Student: The target is a DUF3168 domain-containing protein from Enterobacterales: MTPEMYERVRNFFVDAGLTTGFIVQMLAWDDTKKLTDAFIVFRPNGGTDILNDIGSDFYVLVDVISAKDKRRAAAEKAKELIEYATQNDVSDECLGLIQNRGGLPSPIQTEEGRLVFRLQFMCVYGE

The starting minibinder is: SLEGYSEEEIMERFNERFFRNPDIPDSFWDGLDRLTDLSLEGDREEFIELYEELIEALEEEAAQ

The two are predicted to dock like this:
Amino acid sequence: MTPEMYERVRNFFVDAGLTTGFIVQMLAWDDTKKLTDAFIVFRPNGGTDILNDIGSDFYVLVDVISAKDKRRAAAEKAKELIEYATQNDVSDECLGLIQNRGGLPSPIQTEEGRLVFRLQFMCVYGE
Amino acid sequence: SLEGYSEEEIMERFNERFFRNPDIPDSFWDGLDRLTDLSLEGDREEFIELYEELIEALEEEAAQ
């Protein structure tokens, strides 16, 4: 089975122990309806599929979603993911390169008062 | 002036300024939480008053 790029990015952060305390989800946020739950959602954000080497770039979104009472923890987690990727930007095997794009964004506020930090990573497959 | 802006739009402006600083002092986080709660369930006049107080404090911090 060949994992998709967003699955490789999930493994990259999970294997580093950086998702502790957050519910990991794929593709779409599945709200548990518990305001004390926090989430990290991994999803694709396109890529360039062309005939030369610039068509290797894939973009992955990582949404860090706060518990209502833990907005700071989500902001700090989002910064931690960015810093880890910056320090570990070259990997072989499944994930050849990962680079954050855009830094820590201004968050989106949900109707319940959660903050959503939408991180973007440009990724290249490894061999 | 904040006339004609929704609480949601004002919170977007606040968050943009708040999260522009990479090293937000501990004391500002309670302000964020108070302002967010007012934006959802509070009186608009109280929300605007707190917003202006917090923005002034954020600008003073940035000037140091």

Tutor: All structures and outcomes here are computed predictions, judged at the binding interface rather than measured.

Student: Phe19, in the binder's first helix, rests against the target's Pro107, Leu115 and Phe117. After F19I, how well is this binder predicted to bind?

Tutor: Probably far less well than before. No reliable placement on the target emerges. Isoleucine is hydrophobic too, but its shorter, branched shape likely cannot cover this patch as a flat ring does. The starting design remains the parent.

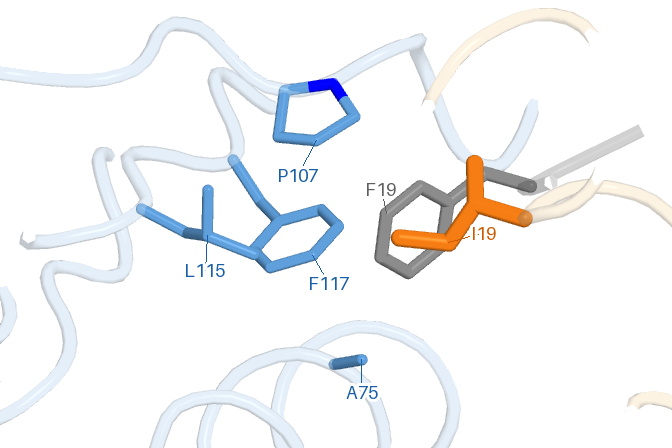
F19I beside target Ala75, Pro107, Leu115 and Phe117, with the old side chain gray, the new one orange and target residues blue. These views use one predicted model apiece and draw its polar contacts as dashes; the text counts only contacts that most of the models share.

Student: Binder Glu41 sits in a loop and makes no lasting target contact. Is the E41I variant predicted to bind less well than the parent?

Tutor: Yes, weaker binding is predicted. Ile41 has no consistent partner either, and the binder docks differently. Direct contacts don't explain the loss.

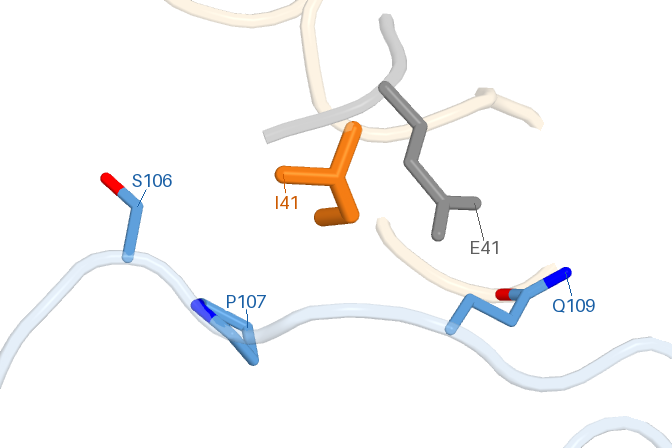
E41I near target Ser106, Pro107 and Gln109, with the parent overlaid on the new pose.

Student: The backbone of Pro22, in a binder loop, hydrogen-bonds to target Lys79. P22L: keep or toss, binding-wise?

Tutor: Either; predicted binding is about the same, so the parent stays. Leu22 retains that bond and adds contact with target Leu104, to no evident benefit.

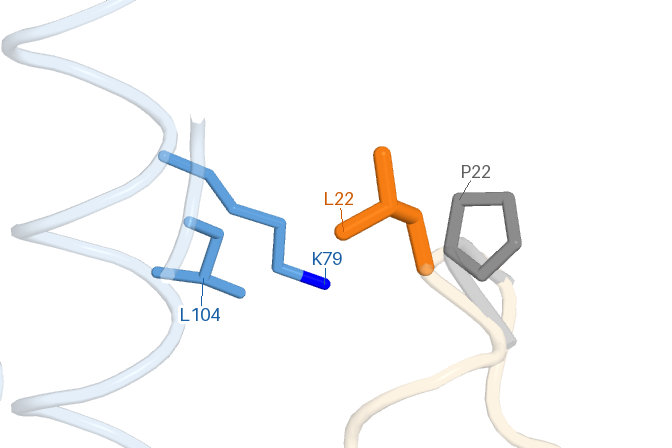
P22L with target Lys79 and Leu104.

Student: Leu32, in the binder's second helix, grazes target Leu115. I only have budget for variants that improve predicted binding. Does L32V qualify?

Tutor: It doesn't; predicted binding drops sharply. Val32 loses touch with the target. Binder Asp33 gains a backbone hydrogen bond to target Arg71 and binder Thr36 meets target Gln109, but binder Glu16 loses its backbone bond to target Ser106. Valine is shorter and less suited to helices, which may change how this helix seats.

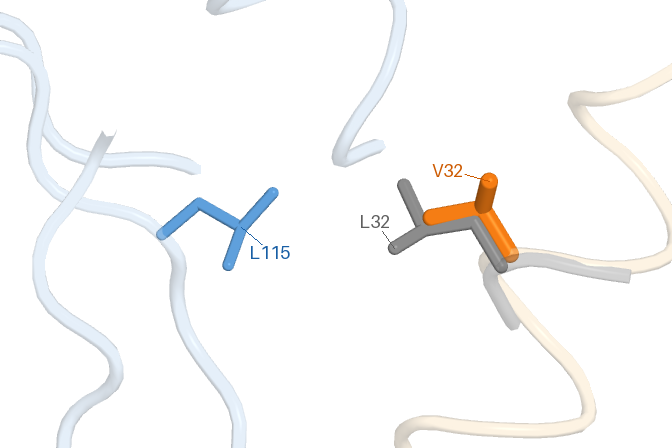
L32V with target Leu115.

Student: Back to binder Phe19 and its target partners Pro107, Leu115 and Phe117. Which direction does binding move with F19Y?

Tutor: Steeply downward, in the prediction. Tyr19 touches the same three residues, and binder Asp33 gains a backbone hydrogen bond to target Arg71. The likely cost is the added hydroxyl, which would give up water to sit in a nonpolar patch.

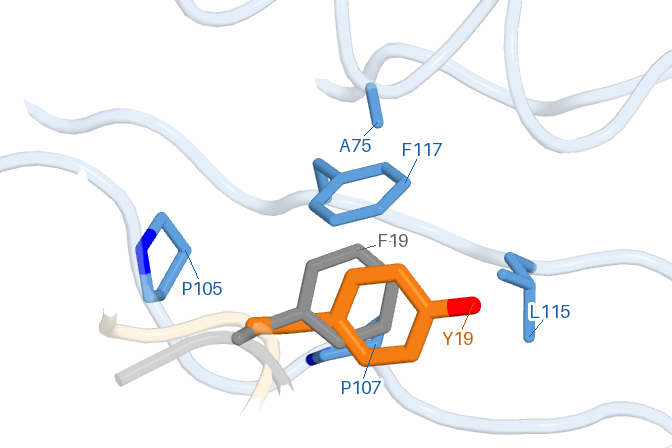
F19Y with target Ala75, Pro105, Pro107, Leu115 and Phe117.

Student: Trp29, in the binder's second helix, lies against target Arg72. Tell me what W29N does to affinity.

Tutor: It is predicted to lower it greatly, leaving no dependable model of the complex. Tryptophan offers arginine a broad aromatic face, which a small polar asparagine probably cannot replace.

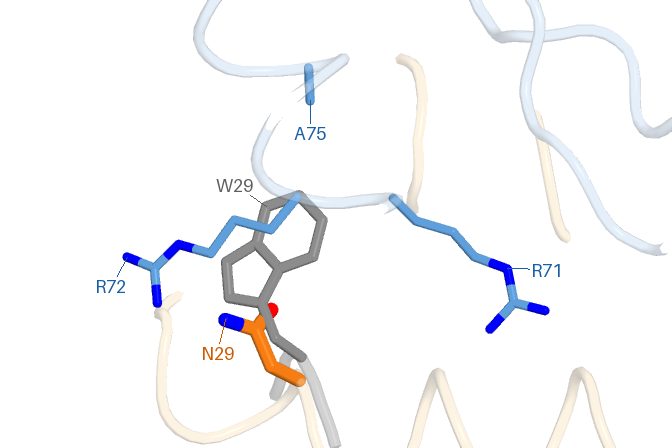
W29N overlaid on the parent's pose, with target Arg71, Arg72 and Ala75.

Student: Leu40, in that same binder helix, brushes the target from Gln109 through Gly113. How well does the binder do after L40A?

Tutor: It is expected to bind less well than before. Ala40 makes no sustained contact, suggesting that even leucine's light coverage of this strand and turn is useful.

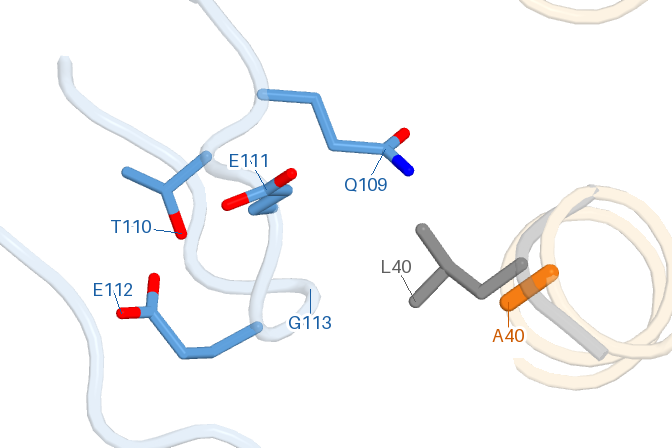
L40A with target Gln109, Thr110, Glu111, Glu112 and Gly113.

Student: Glu16, in the binder's first helix, has a backbone hydrogen bond to target Ser106. Is E16R expected to weaken binding?

Tutor: No, comparable binding is expected. Arg16 makes the same bond. Since it involves the backbone, reversing the side chain's charge apparently matters little.

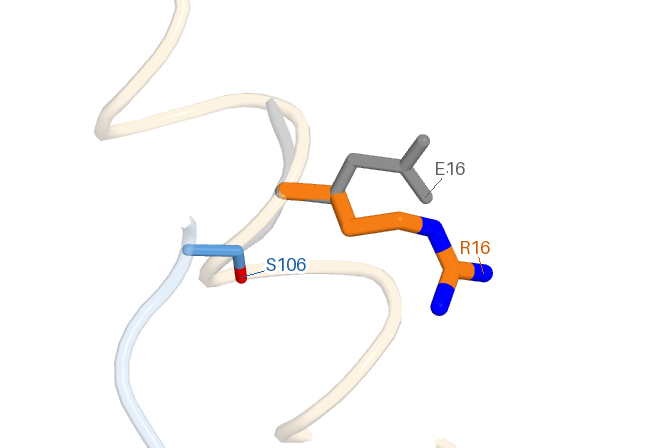
E16R with target Ser106.

Student: Asp33, in the binder's second helix, forms a salt bridge with target Arg71. Is D33E one to keep or toss?

Tutor: Toss; modelled binding is much worse. Glu33 still makes the bridge, but the binder shifts, parting its Glu16 from target Ser106 and its Phe19 from target Leu115. Accommodating one extra methylene may pull the first helix out of position.

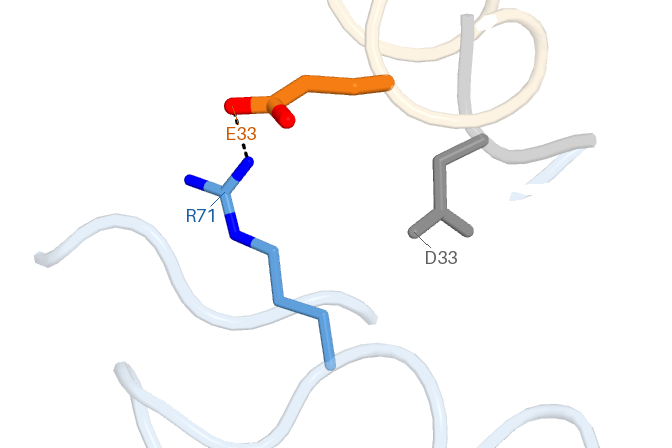
D33E with target Arg71, the parent overlaid on the new pose.

Student: E16A trims the binder residue with the backbone bond to target Ser106. If I pay only for improvements, does it qualify?

Tutor: It doesn't; predicted binding is flat. Ala16 preserves the bond. With glutamate, arginine and alanine all comparable, this side chain seems to contribute little.

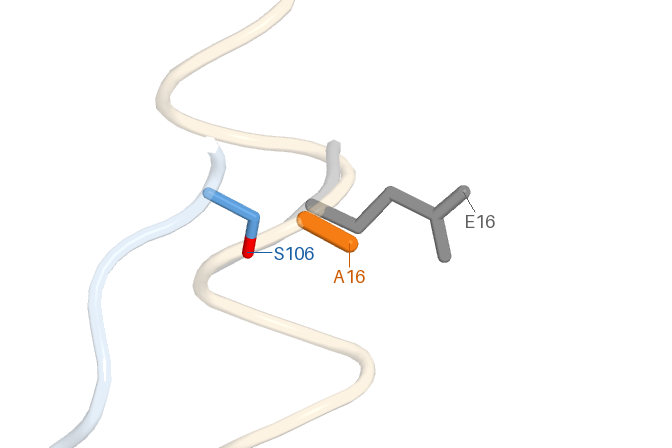
E16A with target Ser106.

Student: Ser39, late in the binder's second helix, hydrogen-bonds to target Gln109. Which way does binding go with S39P?

Tutor: It is predicted to fall a long way, and the binder finds no convincing position. Proline lacks both serine's hydroxyl and the backbone NH a helix relies on, so it may distort this end of the helix.

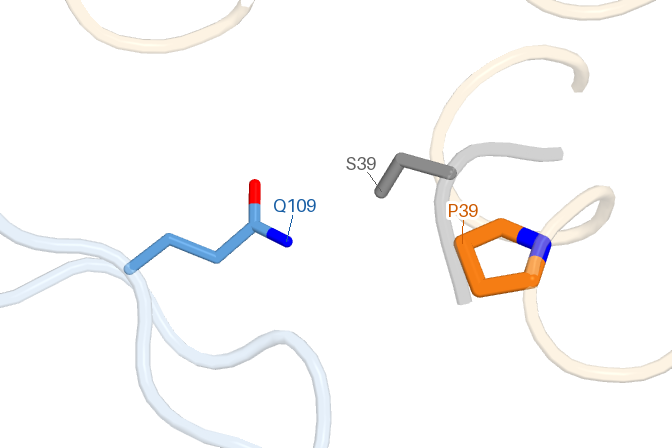
S39P overlaid on the parent's pose, with target Gln109.

Student: Asn15, in the binder's first helix, touches target Pro107. What does N15W do to affinity?

Tutor: It lowers predicted affinity a great deal. Trp15 reaches target Ser106, Pro107, Leu115 and Phe117. However, binder Phe19 trades target Pro107 and Leu115 for Leu104, and binder Glu16 loses its backbone bond. The bulky double ring appears to crowd Phe19 out of its place.

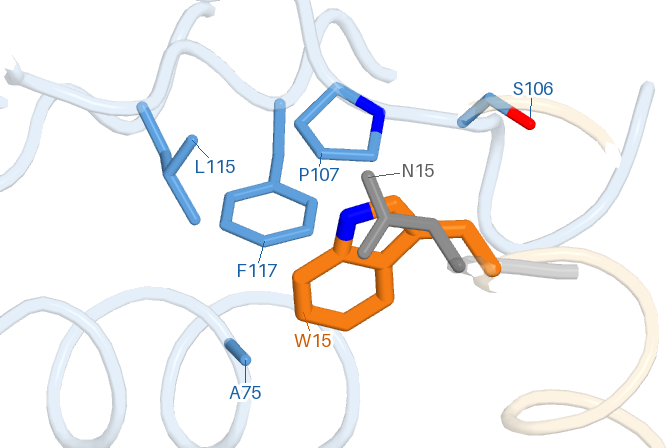
N15W with target Ala75, Ser106, Pro107, Leu115 and Phe117, the parent overlaid on the new pose.

Student: Asn21, in a binder loop, has no regular contact with the target. After N21L, how well is the binder expected to bind?

Tutor: Probably better than before, and this variant becomes the parent. Leu21 has no regular contact either, so the interface doesn't explain the gain. One possibility is that leucine steadies the binder's own loop.

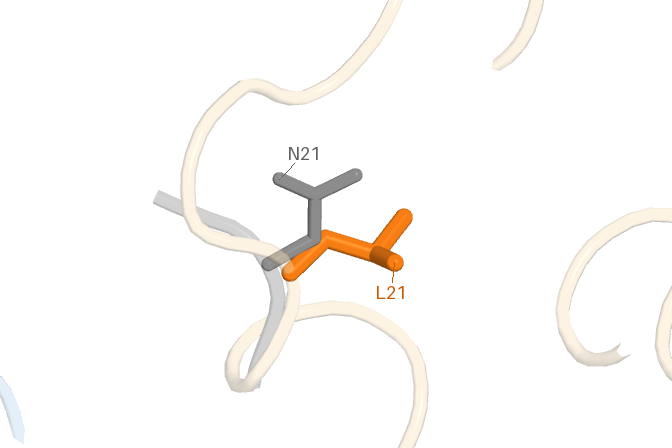
N21L, with no target residue near enough to draw.

Student: Thr36, in the binder's second helix, leans on target Arg71. Is the T36V variant expected to bind less well than the new parent?

Tutor: No, similar binding is predicted, and the substitution isn't carried forward. Val36 touches target Arg71 and Gly113. Valine has nearly threonine's shape, so the hydroxyl seems dispensable.

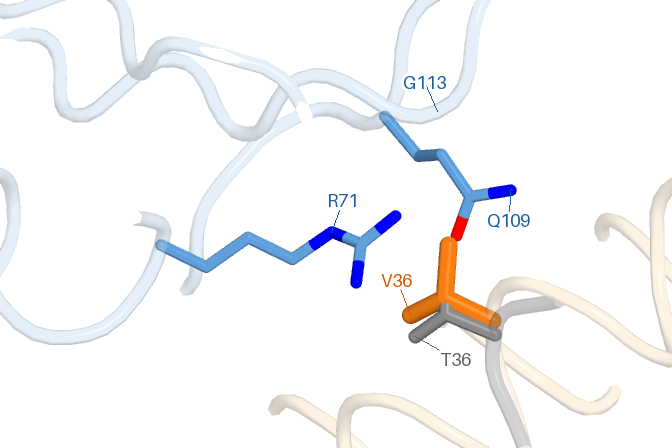
T36V with target Arg71, Gln109 and Gly113.

Student: Met11, in the binder's first helix, only just reaches target Gln109. M11R: keep or toss?

Tutor: Toss; computed binding worsens greatly. Arg11 both lies against Gln109 and hydrogen-bonds to it, so the contacts don't account for the result. An added hydrogen bond is no guarantee of improvement.

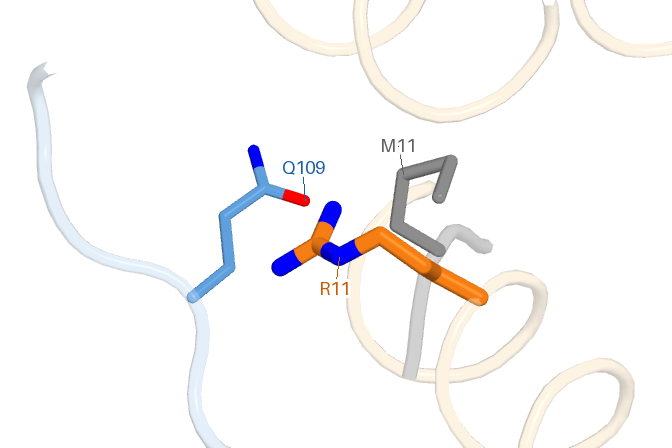
M11R with target Gln109.

Student: With Leu21 in the parent, binder Phe19 still covers target Pro107, Leu115 and Phe117. Does F19Y earn a place in my budget on this background?

Tutor: It doesn't; predicted binding again falls sharply. Tyr19 now meets target Ala75, Leu104, Pro107 and Phe117, without Leu115. The same outcome on two parents supports the idea that this patch disfavors the hydroxyl.

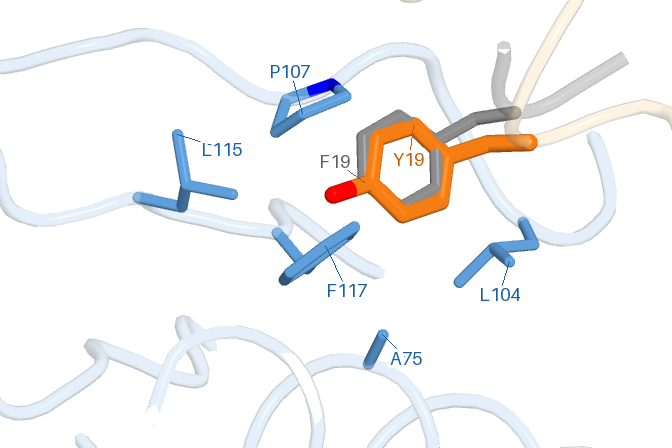
F19Y with target Ala75, Leu104, Pro107, Leu115 and Phe117.

Student: Returning to binder Thr36, against target Arg71, where does T36Y take binding?

Tutor: Far downward, by the prediction. Tyr36 contacts target Arg71, Gln109 and Leu115, but binder Asp37 loses its salt bridge to Arg71 and binder Ser39 its hydrogen bond to Gln109. Since valine is tolerated, the ring's bulk is the likely problem.

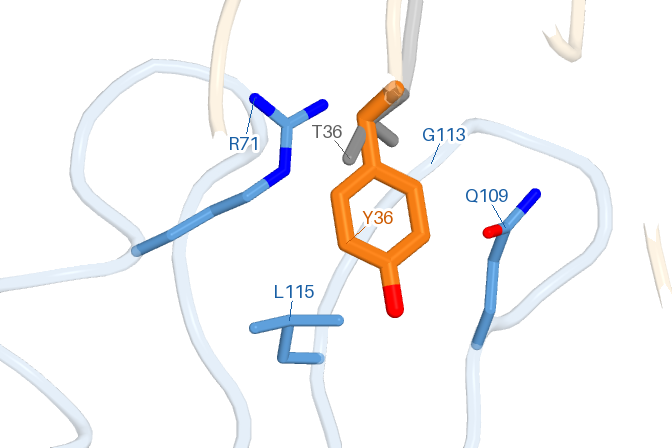
T36Y with target Arg71, Gln109, Gly113 and Leu115.

Student: Binder Asn15 still sits against target Pro107. Tell me what N15Y does to affinity.

Tutor: It raises predicted affinity, and this variant becomes the parent. Tyr15 lies on target Pro107 and Leu115 and hydrogen-bonds to Gln109. Binder Leu32 also gains contact with target Arg71, and binder Thr36 with target Gln109. A single ring with a polar tip plausibly fits where tryptophan crowds, though the two substitutions have different parents.

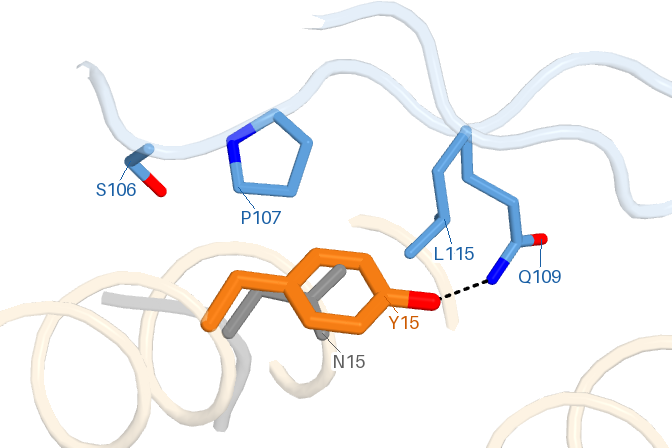
N15Y with target Ser106, Pro107, Gln109 and Leu115.

Student: Binder Ser39 also hydrogen-bonds to target Gln109. After S39G, how well is this binder predicted to bind?

Tutor: Probably about as well as before, so the parent stays. Gly39 has no stable contact, and binder Tyr15 loses its bond to Gln109 too. Those bonds seem to matter little, which points to backbone distortion as the trouble with proline.

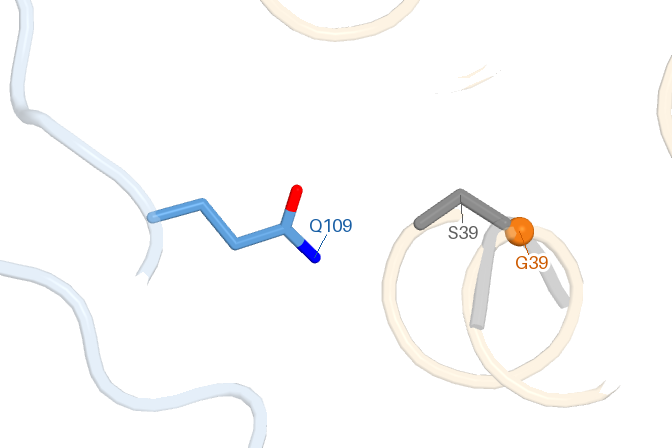
S39G with target Gln109.

Student: Which design comes out best overall?

Tutor: N15Y/N21L, which has a confidently modelled interface and is predicted to bind far better than the start: SLEGYSEEEIMERFYERFFRLPDIPDSFWDGLDRLTDLSLEGDREEFIELYEELIEALEEEAAQ

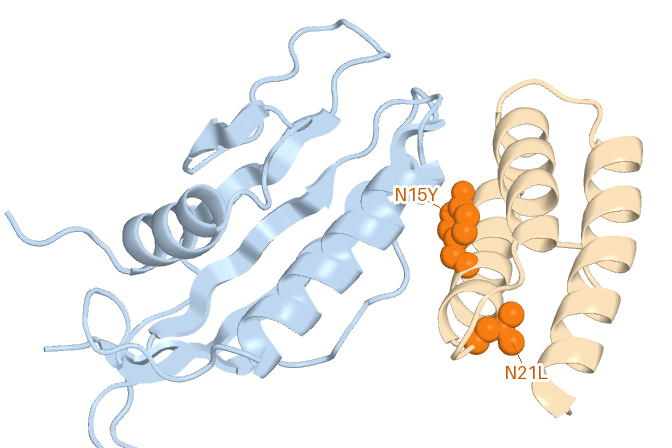
The final complex, with the target pale blue, the binder pale orange and the N15Y/N21L side chains as orange spheres.

Student: So what does this target want from a binder?

Tutor: The predictions favor two aromatic rings from the binder's first helix on the target's hydrophobic patch: Phe19 against target Pro107 and Phe117, and Tyr15 against target Pro107 and Leu115. They also favor leucine at binder position 21, although it makes no consistent target contact.

In the second helix, they favor residues that complement the target's two helical arginines. Binder Trp29 lies against target Arg72 and Ala75, while binder Asp26 pairs with Arg72, and binder Asp33 and Asp37 pair with target Arg71. Of those acids only Asp33 is varied, and there length appears to matter even when charge is kept. Binder positions 32 and 40 do better with leucine than with the shorter replacements tried, and position 36 suits a compact threonine or valine.

There is latitude at binder position 16, and for leucine at 22 or glycine at 39. The predictions argue against isoleucine or tyrosine at 19, asparagine at 29, proline at 39, arginine at 11 and isoleucine at 41. They also disfavor tryptophan at 15 and tyrosine at 36, large side chains that gain contacts while their neighbors lose them.